# Mutating a minibinder against a Hafnia alvei bacteriophage protein

The target is a bacteriophage protein from Hafnia alvei.

Target sequence: MSKSVVAPTPELLRQQASEMLKRAEQLEKNGATRDAIKKALVPALRDVMQAKHSVQKSMDSLLDAVADMEQKIGKLETVVMEVLS

Starting minibinder: DDELYRRVDRRMDIIDKRIDRLARLIRALLRQAAGSPGSPQPTDPSAARKQARVSQLEPRLKKIMKKWGALSRAFRRVRRRRRRRRRRRRRRR

In silico complex, binder last:
Amino acid sequence: MSKSVVAPTPELLRQQASEMLKRAEQLEKNGATRDAIKKALVPALRDVMQAKHSVQKSMDSLLDAVADMEQKIGKLETVVMEVLS
Amino acid sequence: DDELYRRVDRRMDIIDKRIDRLARLIRALLRQAAGSPGSPQPTDPSAARKQARVSQLEPRLKKIMKKWGALSRAFRRVRRRRRRRRRRRRRRR
């Protein structure tokens, strides 16, 4: 019984599998790191946008109240000027 | 940002000055109406209408000044919250 053309040895297959596993783990780390960053970043961005929206809503309400006050003052000024004329 | 707050400050300063001017003018008109004690009541319907309008000025101004005080306090509260957030960011640096 002579040995024919040799298939990959078990050691070679083990080496190739180890290299593939290392590459898979590195890709998972890179993907998991990128995915973990996205998972943390998206809620943080949402929280920042919600806080910015809340501040903007409060400022818009103040600007509306200032404009309303300017209008009321203008109406009173008009009456005063009519009386003075 | 900071430009928005400065624009609001300028508008509120202008409103303060307009209210001060109105108060002086209305006070002068009320003094003129009161400056003739014992004078006969106006018999001219046009003068009576004018006096009625003058008598409404002080309550309207008081209402405006009350609302303005509340708005000024609300704005100072918003400004204080912004200053605290900026100080916290600087301290964490």

Every structure and outcome here is a computed prediction rather than a laboratory measurement.

## Trial 1

What does L4Q+L61V do to the starting design?

The variant ranks lower and is dropped. In the parent sequence, binder Leu4 rests on target Met59, and binder Leu61 on target Leu76. The variant cannot be placed reliably. Making one leucine polar and shortening the other may weaken hydrophobic packing, but neither mutation is tested alone.

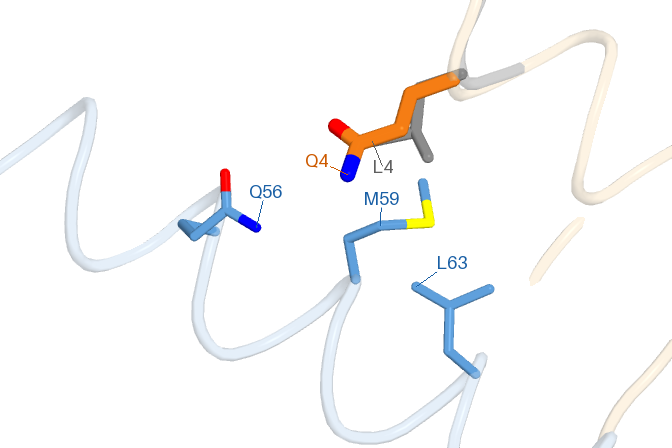
L4Q overlaid on the earlier pose near target Gln56, Met59 and Leu63, with the old side chain gray, the new one orange and target residues blue. The close-ups each come from a single predicted structure, whose polar contacts are dashed; a bond that most other predictions lack is treated as absent in the text.

## Trial 2

How does R21Y, in the binder's first helix, fare?

It ranks lower, so the parent sequence stays. Binder Arg21 only grazes target Glu77, and the tyrosine variant's pose is uncertain. So slight a contact explains little, though a positive charge near that glutamate may be useful.

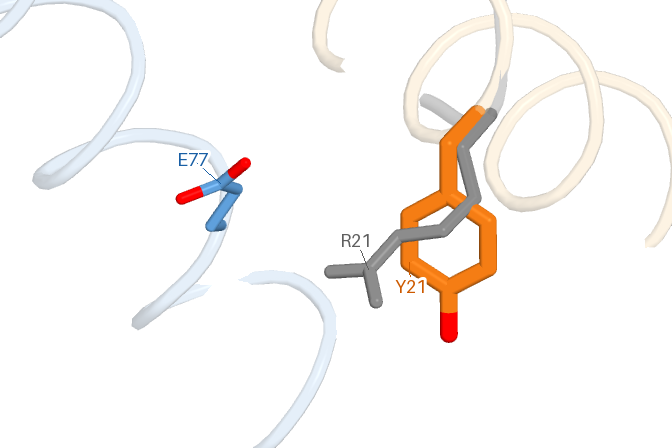
R21Y overlaid on the earlier pose beside target Glu77.

## Trial 3

What happens with K67Q, in the second helix?

The design ranks far higher and becomes the parent sequence. Binder Lys67 lies against target Met69, but its positive charge sits close to that of target Lys72. Neutral Gln67 forms a hydrogen bond with that lysine instead. Trading an uncompensated repulsion for a polar partnership probably explains the gain. Farther along, binder Leu25 picks up target Leu84.

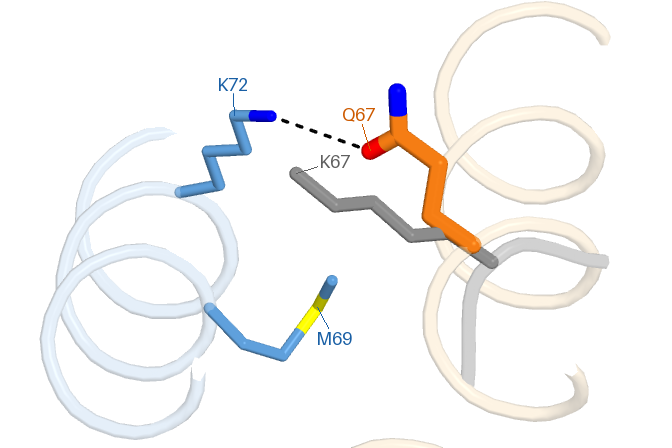
K67Q near target Met69 and Lys72, with the old binder overlaid on the new pose.

## Trial 4

Where does L4K+L22W land?

Far lower than the parent sequence, which is kept. Binder Leu4 covers target Met59, while binder Leu22 fits against target Leu76, Glu77 and Val80. No dependable pose emerges for the variant. A charge beside the methionine, crowding by the bulky tryptophan, or both could be responsible.

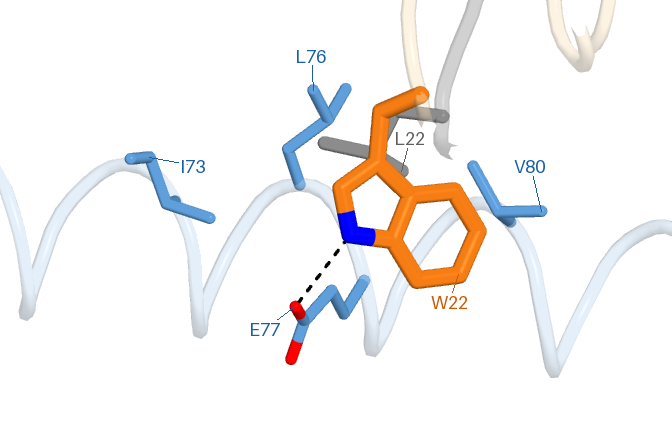
L22W among target Ile73, Leu76, Glu77 and Val80.

## Trial 5

How does L71I+R85V compare with the parent sequence?

It ranks higher, and both mutations are carried forward. Binder Ile71 keeps the leucine's contact with target Ala65 and trades Val66 for Met69. Binder Arg85 touches target Val6, whereas Val85 settles against target Ala51 and Lys52. Binder Val8 and Val78 also gain packing around target Met59.

A small, uncharged side chain plausibly suits the spot beside the target's lysine better than arginine does, although the credit cannot be divided between the mutations.

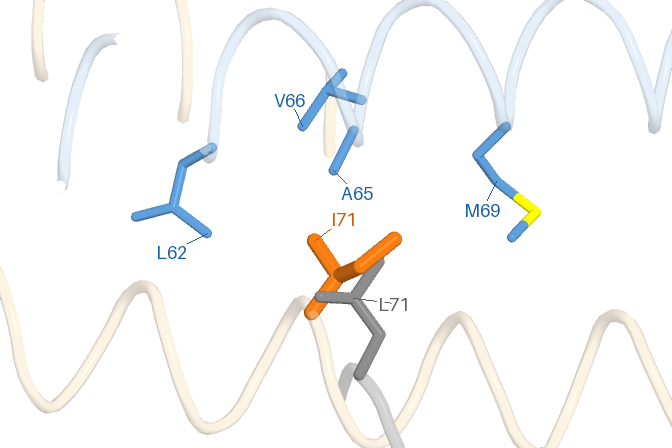
L71I beside target Leu62, Ala65, Val66 and Met69.

## Trial 6

What comes of R89E+R92L, near the binder's C-terminus?

This pair ranks higher and joins the parent sequence. Binder Arg89 holds a like charge near target Lys52; Glu89 forms a salt bridge with it and also touches target Val48. Binder Arg92 hardly reaches target Leu45, while Leu92 nestles among target Leu41, Ala44, Leu45 and Val48. Binder Leu61 loses its contact with target Leu76.

Both mutations make chemical sense, one pairing opposite charges and the other covering a nonpolar patch, so either could contribute.

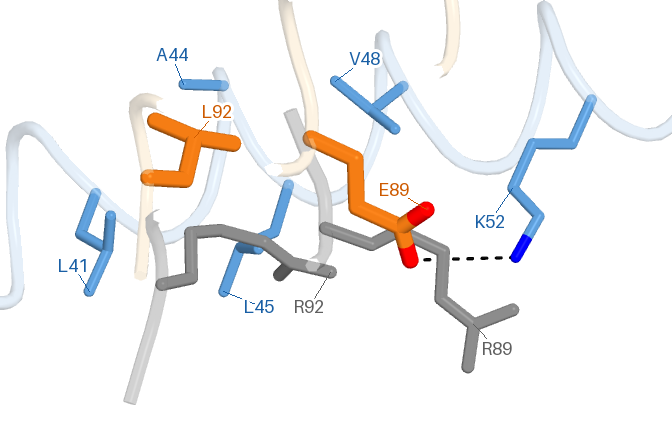
R89E and R92L with target Leu41, Ala44, Leu45, Val48 and Lys52.

## Trial 7

Does R88Y move the ranking?

It stays about level, and the mutation is not kept. Binder Arg88 leans on target Val48, but Tyr88 finds no consistent partner, and binder Leu92 also lets go of that valine. These particular contacts appear dispensable.

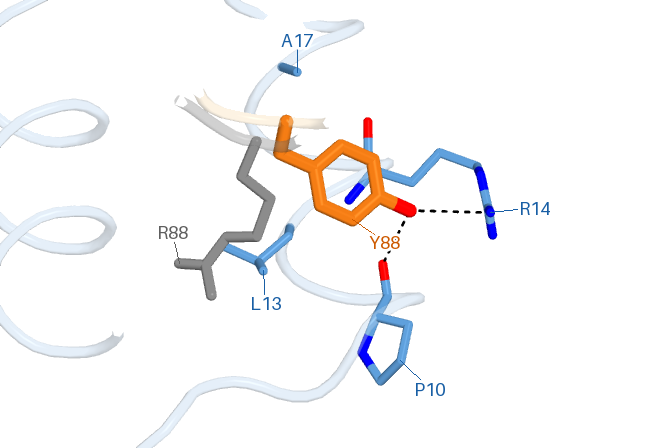
R88Y with target Pro10, Leu13, Arg14 and Ala17, the old binder overlaid on the new pose.

## Trial 8

What is the effect of V8L+Q67R?

The variant ranks about the same, leaving the parent sequence in place. Binder Val8 touches target Met59, while the longer Leu8 reaches Leu62, Leu63 and Val66 instead. Binder Arg67 gives up the glutamine's hydrogen bond and returns a positive charge near target Lys72, but it also forms a salt bridge with target Asp68.

That bridge, which the original lysine lacks, or the leucine's packing may offset the repulsion.

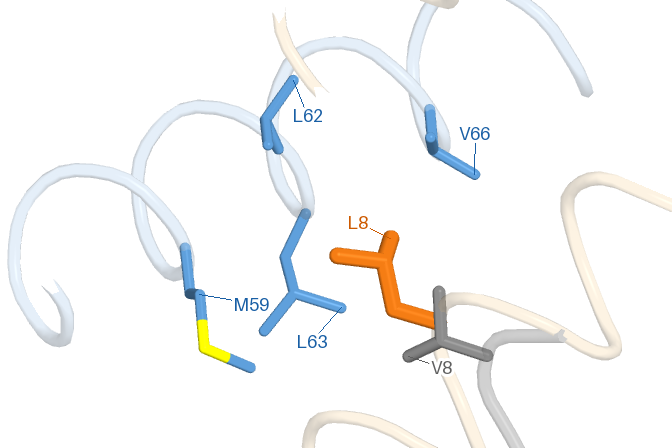
V8L near target Met59, Leu62, Leu63 and Val66.

## Trial 9

How does the design respond to E89F?

Its rank is essentially unchanged, and binder Glu89 stays. Phe89 gives up the salt bridge to target Lys52 and lies on target Val48 and Met49. Either nonpolar packing replaces the bridge's contribution, or the bridge adds little in the first place.

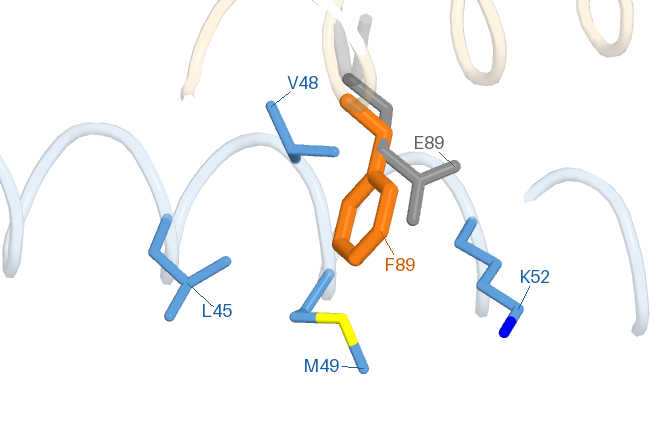
E89F beside target Leu45, Val48, Met49 and Lys52.

## Trial 10

What does L25R+K50M bring?

No clear change in rank, so neither mutation is retained. Binder Leu25 touches target Val80 and Leu84, whereas Arg25 keeps only Val80. Binder Met50 meets target Val83 just as the lysine does. The carbon stems of arginine and lysine can probably supply some of the packing that a nonpolar residue offers.

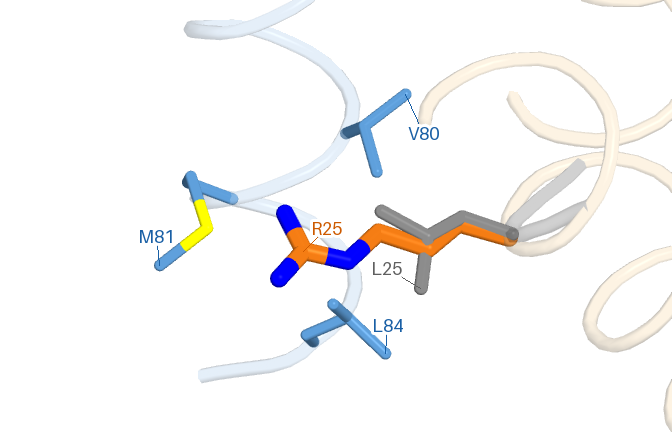
L25R near target Val80, Met81 and Leu84.

## Trial 11

Where does L25K+E89K rank?

Roughly level with the parent sequence, which stands. Binder Lys25 holds target Val80 but loses Leu84. Binder Lys89 still touches target Val48, yet replaces the salt bridge to target Lys52 with a like-charge pairing.

Tolerance of this reversal suggests that Leu92 matters more than Glu89 to the binder's gain in trial 6, though R92L is not tested alone.

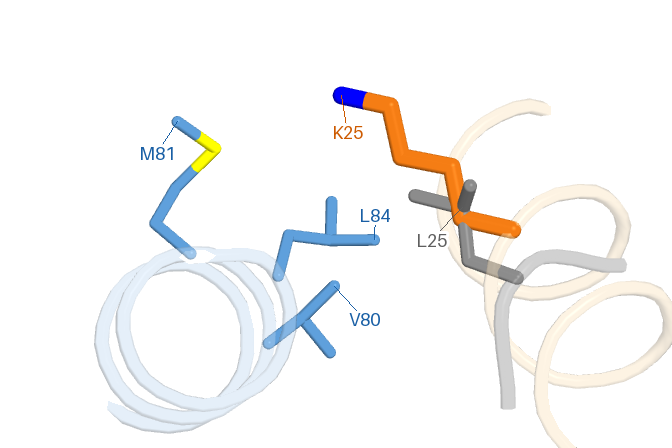
L25K near target Val80, Met81 and Leu84.

## Trial 12

How does L22I+I64Y perform?

It ranks about the same and is set aside. Binder Ile22 keeps target Leu76 and Glu77 but loses Val80. Binder Tyr64 meets the same target residues as the isoleucine: Met69, Lys72, Ile73 and Leu76. This site seems to have room for an aromatic ring, with no evident benefit in this pairing.

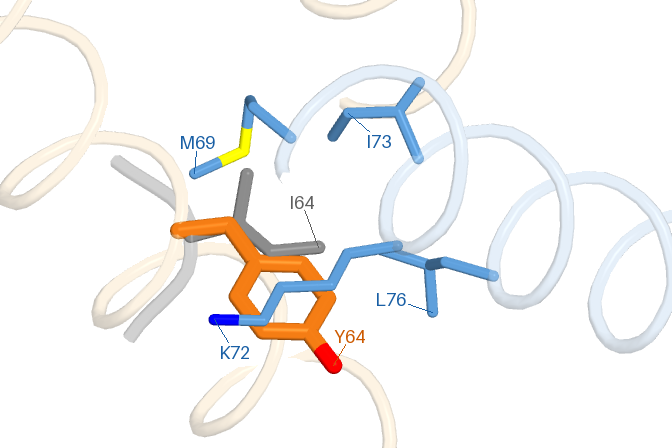
I64Y among target Met69, Lys72, Ile73 and Leu76.

## Trial 13

Does L25R+R82Y make a difference?

The rank hardly shifts, and the parent sequence remains. Binder Arg25 again keeps target Val80 without Leu84. Binder position 82 only brushes target Val55, whether as arginine or tyrosine, so the ring apparently finds little to grip.

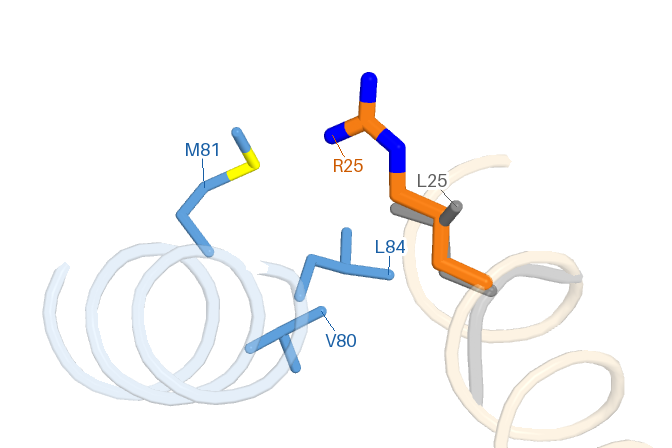
L25R beside target Val80, Met81 and Leu84.

## Trial 14

What follows from L22D+R60W?

The result is a near tie, and neither mutation is adopted. Binder Asp22 loses the leucine's packing on target Leu76 and Val80 and puts a negative charge beside target Glu77. Binder Trp60 spreads across target Lys75, Leu76 and Val79, where the arginine touches only Leu76. Binder Leu61 also regains target Leu76.

The broad tryptophan may compensate for an unfavorable aspartate, or binder position 22 may simply tolerate smaller side chains.

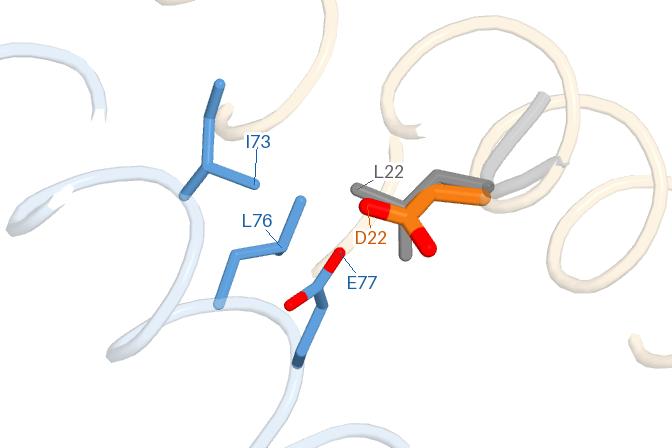
L22D near target Ile73, Leu76 and Glu77, with the old binder overlaid on the new pose.

## Trial 15

How does K50A+V78L turn out?

It ranks on a par with the parent sequence and is not kept. Binder Ala50 loses the lysine's contact with target Val83. Binder Leu78 adds target Val55 to the valine's partners, Ser58 and Met59, while binder Leu4 slips off that methionine. The gains and losses may cancel, or each may be minor.

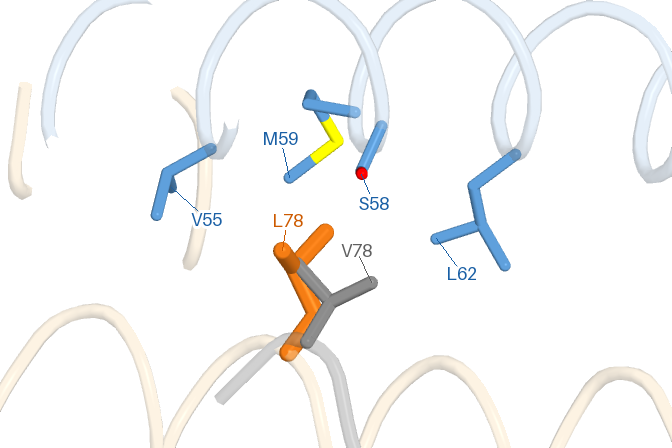
V78L beside target Val55, Ser58, Met59 and Leu62.

## Trial 16

What happens with L29F+L57I?

The ranking holds about steady, so the parent sequence is unchanged. Binder Phe29 keeps target Leu84 but loses Val83. Binder Ile57 adds target Leu76 and Val83 to Val79 and Val80, while binder Leu25 and Ile26 lose target Val80. The hydrophobic packing seems to be redistributed rather than improved.

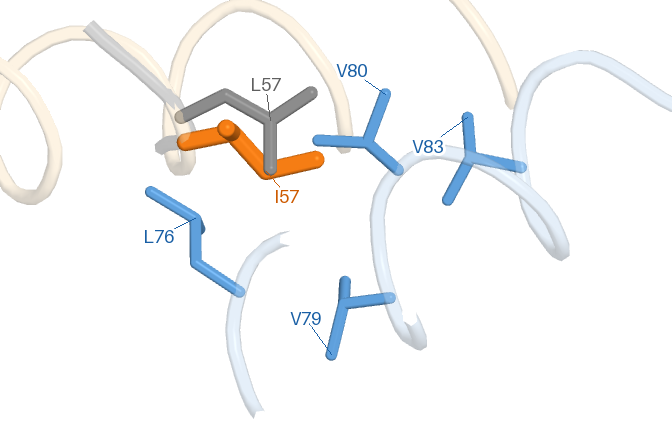
L57I among target Leu76, Val79, Val80 and Val83.

## Trial 17

How does A74F+R81Y fare?

It ranks about the same and is not carried forward. Binder Ala74 scarcely meets target Leu62, whereas Phe74 rests on both Ser58 and Leu62. Binder Tyr81 keeps target Val55 and adds Ala51, but lacks the arginine's hydrogen bonds to target Ser54 and Ser58. Extra packing may balance the lost polar contacts.

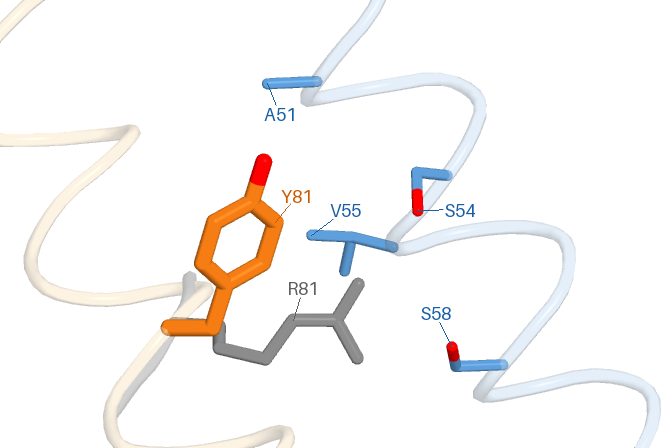
R81Y near target Ala51, Ser54, Val55 and Ser58.

## What this target wants from a binder

The best design comes from trial 6 and carries K67Q+L71I+R85V+R89E+R92L. It ranks far higher than the start, and its interface is predicted with confidence.

Final sequence: DDELYRRVDRRMDIIDKRIDRLARLIRALLRQAAGSPGSPQPTDPSAARKQARVSQLEPRLKKIMKQWGAISRAFRRVRRRRRRVRRRERRLR

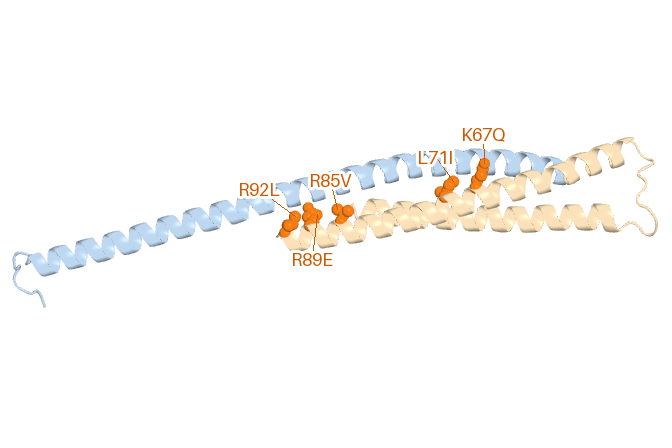
The whole final complex, with the target pale blue, the binder pale orange and side chains that differ from the start as orange spheres.

The predictions favor two binder helices covering a long, mostly nonpolar stripe from target Leu41 to Leu84. Binder Leu4, Tyr5, Val8, Phe75 and Val78 surround target Met59. Binder Ile15, Ile19, Ile64, Trp68 and Ile71 cover the stretch around target Met69 and Ile73, and binder Leu22, Leu25, Ile26, Leu29 and Leu57 continue toward target Leu84. Alongside, binder Arg11, Arg18 and Arg53 pair with target Glu70, Glu77 and Glu82, although no trial tests these bridges.

The clearest preference is for a neutral hydrogen-bonding side chain at binder position 67, facing target Lys72. Paired mutations also favor binder Ile71 with a small nonpolar residue at 85, and Glu89 with a leucine at 92 on the patch around target Leu45. Binder position 89 is permissive, accepting acidic, aromatic and basic residues.

The predictions argue against an uncompensated positive charge beside target Lys72, and against tyrosine in place of binder Arg21. Polar replacements for binder Leu4 deserve caution, as do valine at 61 and tryptophan at 22, though these rank lower only as tested in pairs. Elsewhere, enlarging side chains on surface that is already covered brings no clear predicted gain.